Designing a nanobody against a DUF4440 domain-containing protein

Target, a DUF4440 domain-containing protein from Xanthomonadales: MTTRAEILELERAFWQAMVDQQPTKAAALLPEKASMVSMYGVHHFSPAEYVAMAEQGTARVTGFSFSDEEVFFPIDDVAILTYKVRQNFEVDGKPQEMICFDSTTWAKRDGKWLAAAHTETPAQQGKPA

Starting nanobody, numbered sequentially along the chain: QVQLQESGGGLVQAGGSLRLSCAGSGRTFSNYEIAWFRQAPGKEREFVSSISSDSRSIVYRDSVKGRFTIARDNAANAVYLQMNSLKPEDTAVYYCAAPGVWVSILYWGQGTQVTVSS

All structures and effects described here are computed predictions, and none has been confirmed by experiment.

1. Problem: What does A35V, in CDR1, do to the starting design? Solution: Predicted affinity is essentially unchanged. Ala35 has no consistent contact with the target, whereas valine reaches target Tyr40, and binder Gln1 and Tyr107 meet target Thr58. These additions bring no evident benefit, so the starting design remains the baseline.

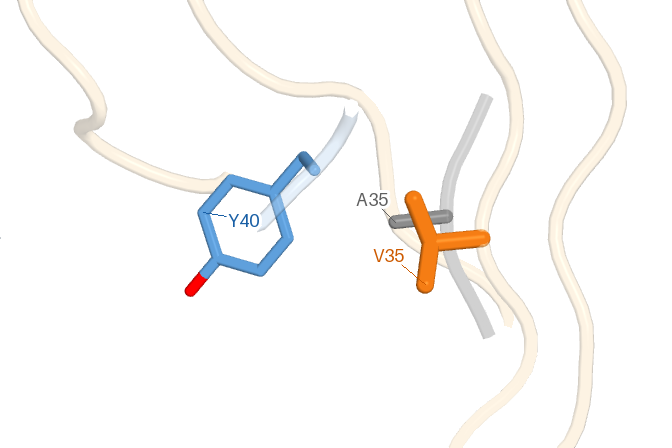
A35V beside target Tyr40, with the old side chain in gray, the new one in orange and target residues in blue. In every panel, a dashed line is a polar contact in that particular model; the discussion ignores those that don't recur across predictions.

2. Problem: How does S104E, in CDR3, fare? Solution: It is expected to reduce affinity. Ser104 hydrogen-bonds to target Glu120 through both backbone and side chain, while the glutamate design cannot be placed reliably. A longer, negatively charged side chain next to Glu120 plausibly causes crowding and repulsion. Serine stays.

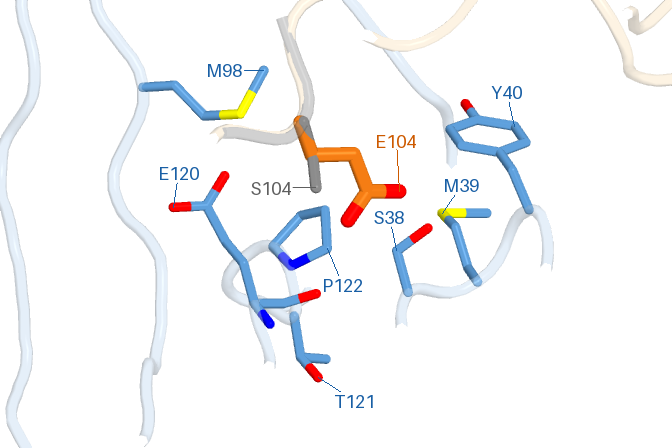
S104E with target Ser38, Tyr40 and Glu120.

3. Problem: What follows from combining W102L and I105V in CDR3? Solution: The design ranks lower, and its binding geometry is uncertain. In the baseline, Trp102 nestles among target Phe14, Trp15, Met18, Thr104, Ala115 and His118, and Ile105 lies against target Ala59 and Phe89. Smaller side chains may underfill these largely nonpolar sites, though neither replacement can be blamed individually. Both are dropped.

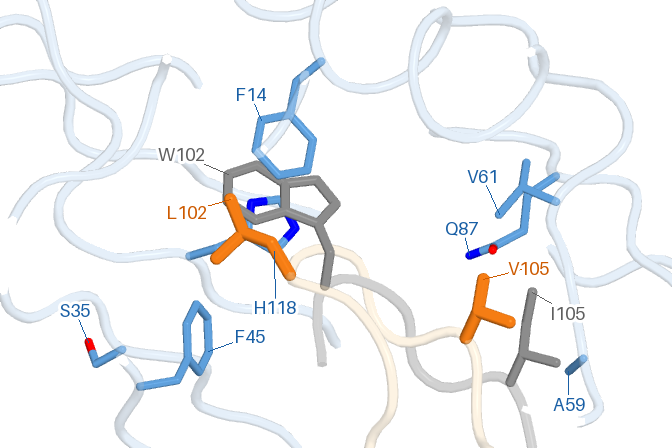
W102L and I105V with target Phe14, Ala59, Phe89's neighbor Gln87, and His118.

4. Problem: Does T28S, in CDR1, make a difference? Solution: The ranking holds about level. Thr28 touches and hydrogen-bonds to target Gln56, whereas serine only grazes target Ala52, Met53 and Gln56. The threonine's hold on this helix therefore seems to matter little. The baseline is unchanged.

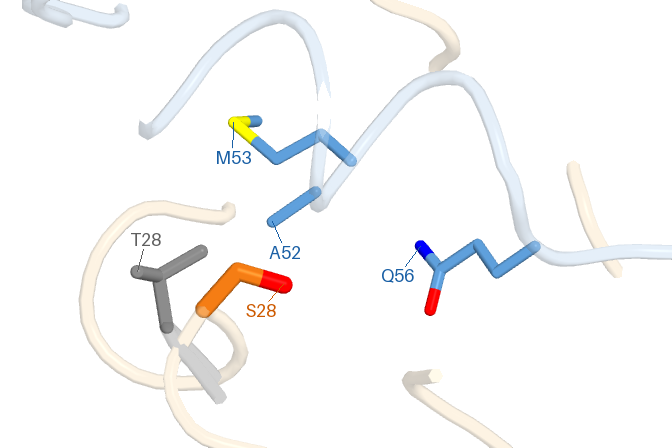
T28S near target Ala52, Met53 and Gln56, with the old binder superimposed on the new pose.

5. Problem: What happens when CDR1 receives both N31Y and E33L? Solution: Predicted affinity increases greatly. Asn31 touches only target Met53, but tyrosine spreads across Glu49, Ala52 and Met53 and makes a backbone hydrogen bond to target His43. Leu33 gives up the glutamate's hydrogen bond to the target Gly41 backbone and rests against Tyr40, Gly41 and His43. Binder Tyr107 also reaches target Thr58. Broader nonpolar contact is a likely explanation, although this comparison cannot apportion the credit. The design becomes the baseline.

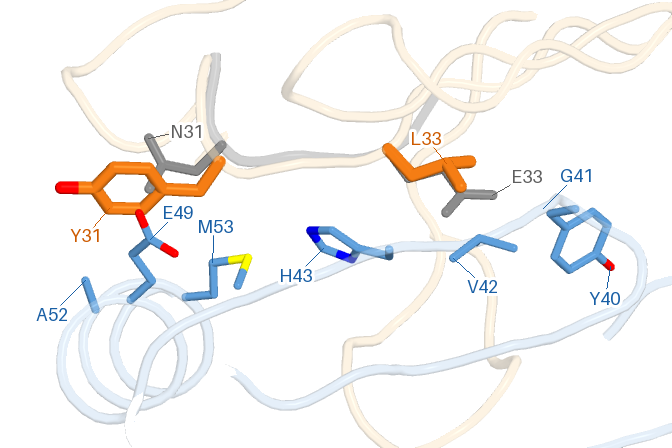
N31Y and E33L with target Tyr40, Gly41, His43, Glu49, Ala52 and Met53.

6. Problem: What is the effect of S57N, in CDR2? Solution: The calculation shows no clear preference. Ser57 touches target Val42 and hydrogen-bonds to its backbone. Asparagine keeps the contact without the bond, suggesting that the bond is dispensable. Serine is retained.

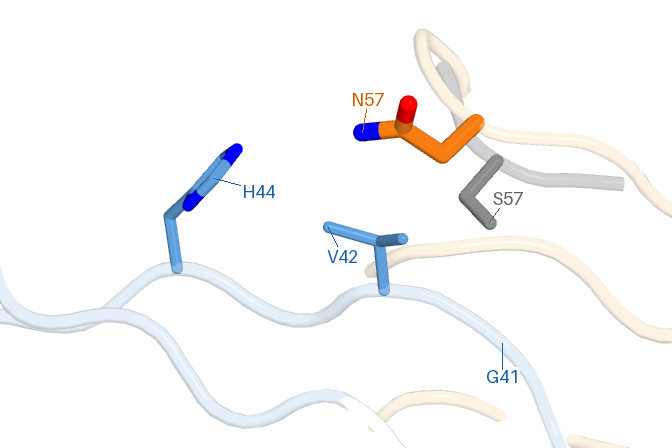
S57N with target Gly41, Val42 and His44.

7. Problem: And S57V at the same position? Solution: This replacement is disfavored by the calculation. Valine also touches target Val42 without the hydrogen bond. Elsewhere, binder Thr28 gains contacts with target Met53 and Gln56, and Leu33 with Val42, while Tyr107 leaves target Thr58. Since asparagine tolerates losing the bond, valine's branched, nonpolar shape is the likelier difficulty. It is not kept.

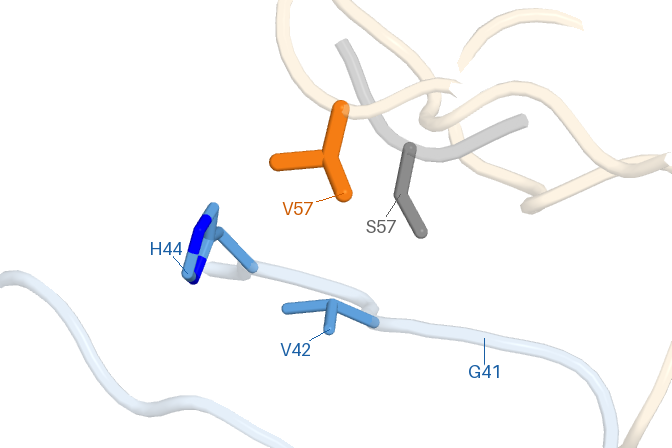
S57V with target Gly41, Val42 and His44.

8. Problem: How does the design respond to L33G in CDR1 with S104G in CDR3? Solution: It ranks far lower. Gly33 makes a backbone hydrogen bond to target His43 but lacks leucine's packing, and Gly104 keeps only its backbone bond to target Glu120. Binder Pro99 gains contact with His43, while Tyr31, Tyr32 and Ser57 lose hydrogen bonds to the target. Missing side chains and greater loop flexibility could both contribute. Neither replacement is carried forward.

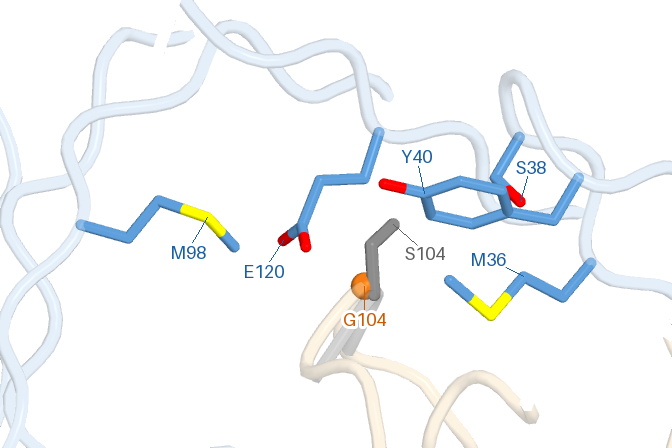
S104G with target Ser38, Tyr40 and Glu120.

9. Problem: Where does S57L leave the design? Solution: Predicted affinity decreases. Unlike serine, leucine has no lasting contact with the target. Binder Leu33 also loses target His43, and framework Phe47 loses target Tyr40. Together with the valine and asparagine results, this suggests that the position suits a small polar side chain. Ser57 stays.

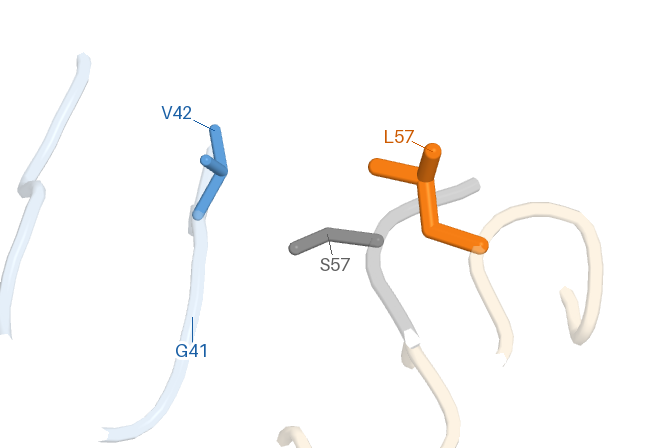
S57L with target Gly41 and Val42.

10. Problem: What if Y31N restores the original residue in CDR1? Solution: The reversal is expected to reduce affinity sharply. Asparagine touches target Met53 alone, giving up Glu49, Ala52 and the backbone hydrogen bond to His43. Because Leu33 is still present, this isolates a large contribution from Tyr31, probably from its ring covering the target helix. Tyrosine is kept.

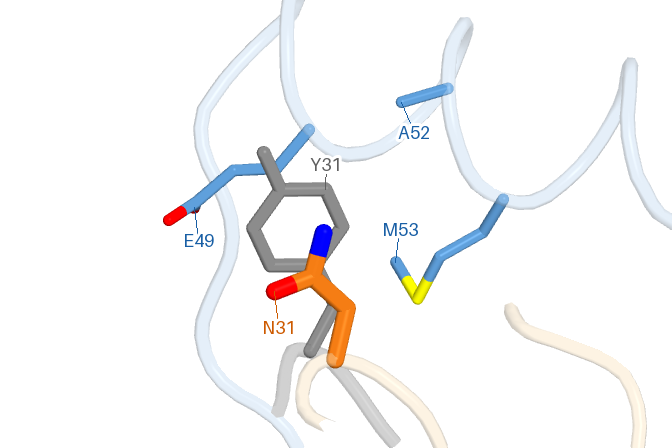
Y31N with target Glu49, Ala52 and Met53.

11. Problem: What does P99I, in CDR3, bring? Solution: It is strongly favored by the calculation. Proline and isoleucine both touch target Tyr40, so the new contacts appear elsewhere. Binder Val101 reaches target His43, Ser104 reaches Tyr40, and the Gln1 backbone hydrogen-bonds to that of target Gln56. Isoleucine may fit Tyr40 more snugly, or removing proline's constraint may let the loop settle. This is the new baseline.

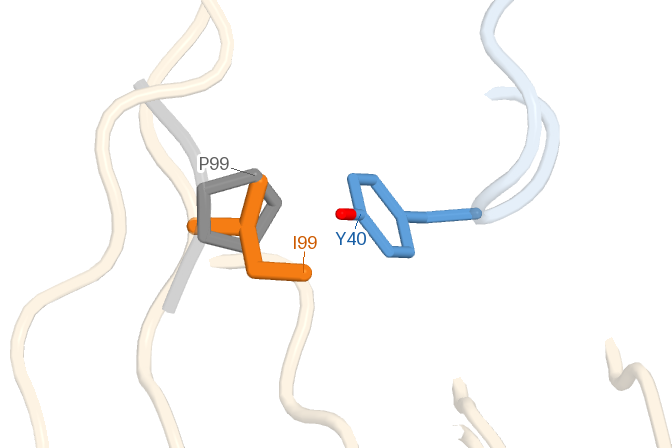
P99I beside target Tyr40.

12. Problem: How do S50A in CDR2 and V101L in CDR3 fare together? Solution: The pair ranks lower. Alanine cannot make serine's hydrogen bond to the target Tyr40 backbone and only brushes that residue. Leu101 keeps valine's contacts with target His43, Phe45, Tyr50 and Met53 but loses Met36. Binder Ser104 slips off Tyr40, and a new salt bridge between binder Glu44 and target Lys127 does not compensate. Either replacement could be responsible, and both are discarded.

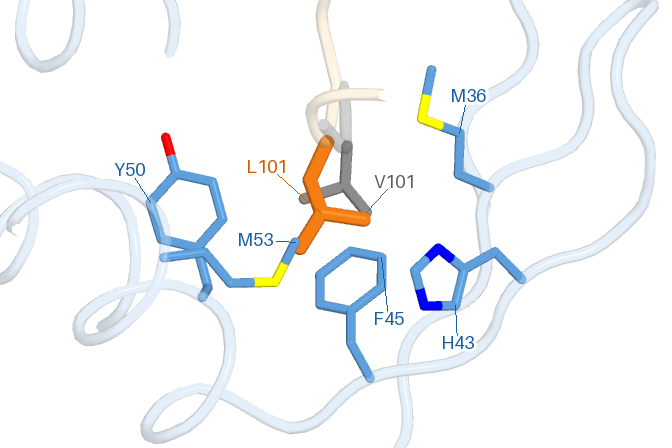
V101L with target Met36, His43, Phe45, Tyr50 and Met53.

13. Problem: What comes of I99F, in CDR3? Solution: Predicted affinity falls. Phenylalanine touches target Tyr40 as isoleucine does, but binder Ser104 loses its contact with that residue. The bulky ring may disturb how the loop closes around the tyrosine. Ile99 remains.

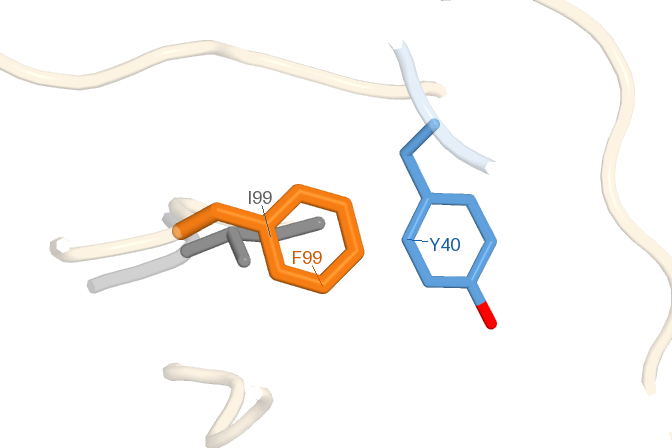
I99F beside target Tyr40.

14. Problem: How is L33Y, in CDR1, judged? Solution: It is heavily disfavored by the calculation. Tyrosine keeps target Gly41 and His43, adds Val42, and hydrogen-bonds to the backbones of Val42 and His43, but it loses leucine's contact with Tyr40. Binder Ser57 no longer rests against Val42, while Val2 gains a backbone bond to target Gln56. Nonpolar fit against Tyr40 may matter more here than added hydrogen bonds. Leucine stays.

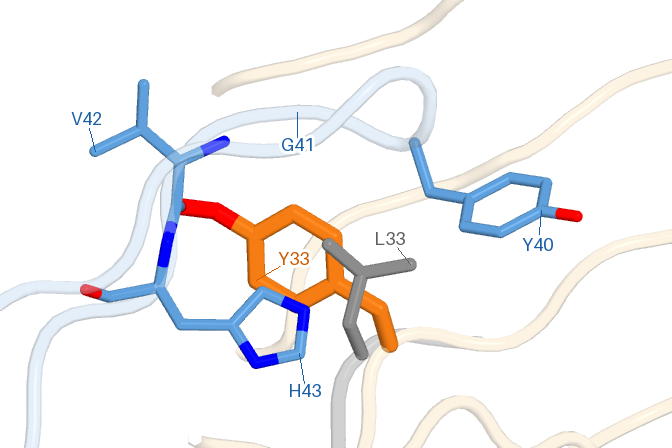
L33Y with target Tyr40, Gly41, Val42 and His43.

15. Problem: What does Y31F, in CDR1, change? Solution: Predicted affinity stays about the same. Phenylalanine preserves the contacts with target Glu49, Ala52 and Met53 and the backbone bond to His43. Set beside the asparagine result, this implies that the ring matters and the hydroxyl contributes little. The baseline keeps Tyr31.

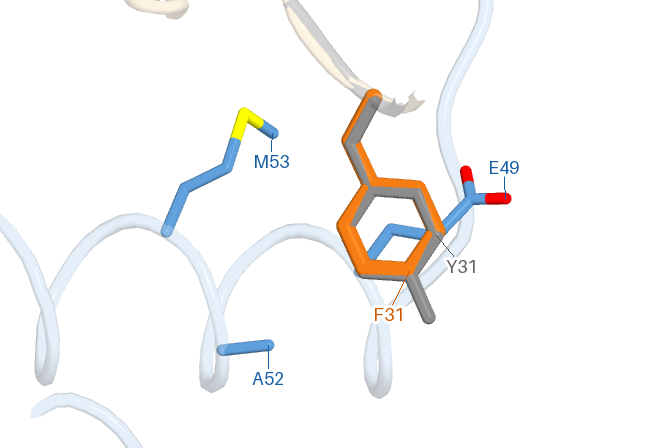
Y31F with target Glu49, Ala52 and Met53.

16. Problem: What results from L33R in CDR1 with W102S in CDR3? Solution: Predicted affinity decreases steeply. Arginine hydrogen-bonds to the backbones of target Tyr40 and Val42 but loses leucine's contact with His43. Ser102 trades all of tryptophan's contacts for a hydrogen bond to target Glu120. The nanobody shifts, with its Val103 moving from target Trp15 toward Tyr40 and Glu120. Vacating the tryptophan pocket is a plausible cause, though the arginine may share the blame. Neither is kept.

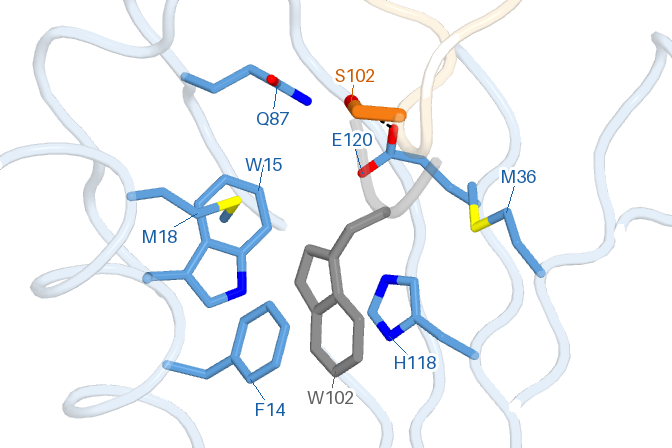
W102S with target Phe14, Trp15, Met18, His118 and Glu120.

17. Problem: What about I99V with I105L, both in CDR3? Solution: The design ranks about level with the baseline. Val99 still touches target Tyr40, and Leu105 adds target Arg60 to isoleucine's Ala59 and Phe89. Binder Gln1 loses its bond to target Gln56, Leu33 leaves target Gly41, and Val103 leaves target Gln87. Similar aliphatic side chains seem acceptable, at least as a pair, but the baseline stands.

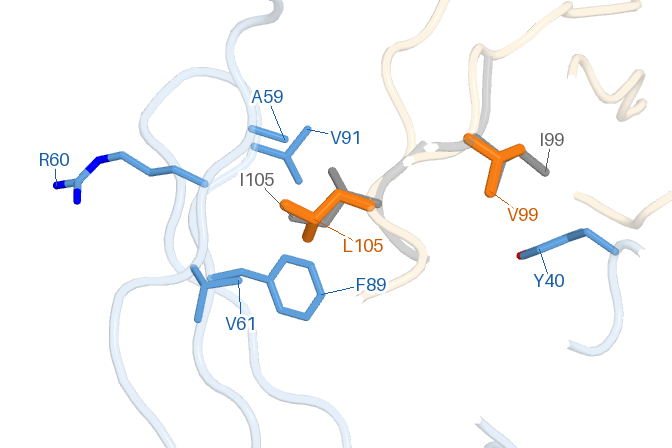
I99V and I105L with target Tyr40, Ala59, Arg60 and Phe89.

The best design overall is design 11, which carries N31Y, E33L and P99I and ranks far above the start, with a confidently predicted interface: QVQLQESGGGLVQAGGSLRLSCAGSGRTFSYYLIAWFRQAPGKEREFVSSISSDSRSIVYRDSVKGRFTIARDNAANAVYLQMNSLKPEDTAVYYCAAIGVWVSILYWGQGTQVTVSS

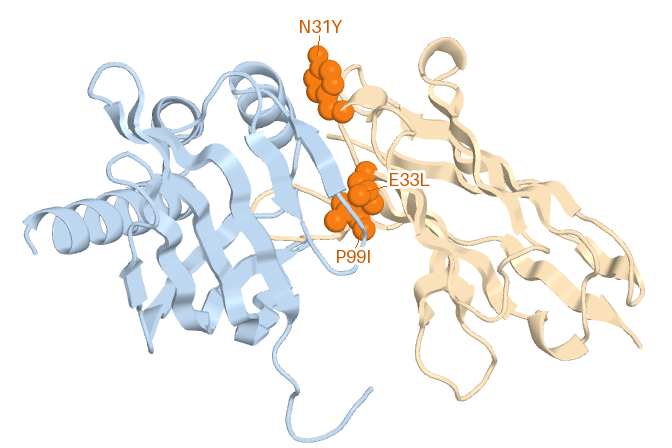
The whole final complex, with the target in pale blue, the binder in pale orange and the side chains that differ from the start as orange spheres.

For this target, the predictions favor a largely nonpolar interface built on CDR3 and CDR1. Binder Trp102 fills the pocket around target Phe14, Trp15, Met18 and His118, flanked by aliphatic Val101, Val103 and Ile105. Designs that shrink Trp102 rank lower, though each carries a second replacement. Position 31 needs an aromatic ring, tyrosine or phenylalanine, against the helix bearing target Glu49, Ala52 and Met53. Target Tyr40 is best met by leucine at binder position 33 and a branched aliphatic residue, such as isoleucine, at 99.

The calculation also favors keeping serine at 104 beside target Glu120 and a small polar residue at 57 beside target Val42. It argues against glutamate at 104, valine or leucine at 57, tyrosine at 33, and proline or phenylalanine at 99. Extra hydrogen bonds gained at the expense of nonpolar fit are not expected to enhance affinity.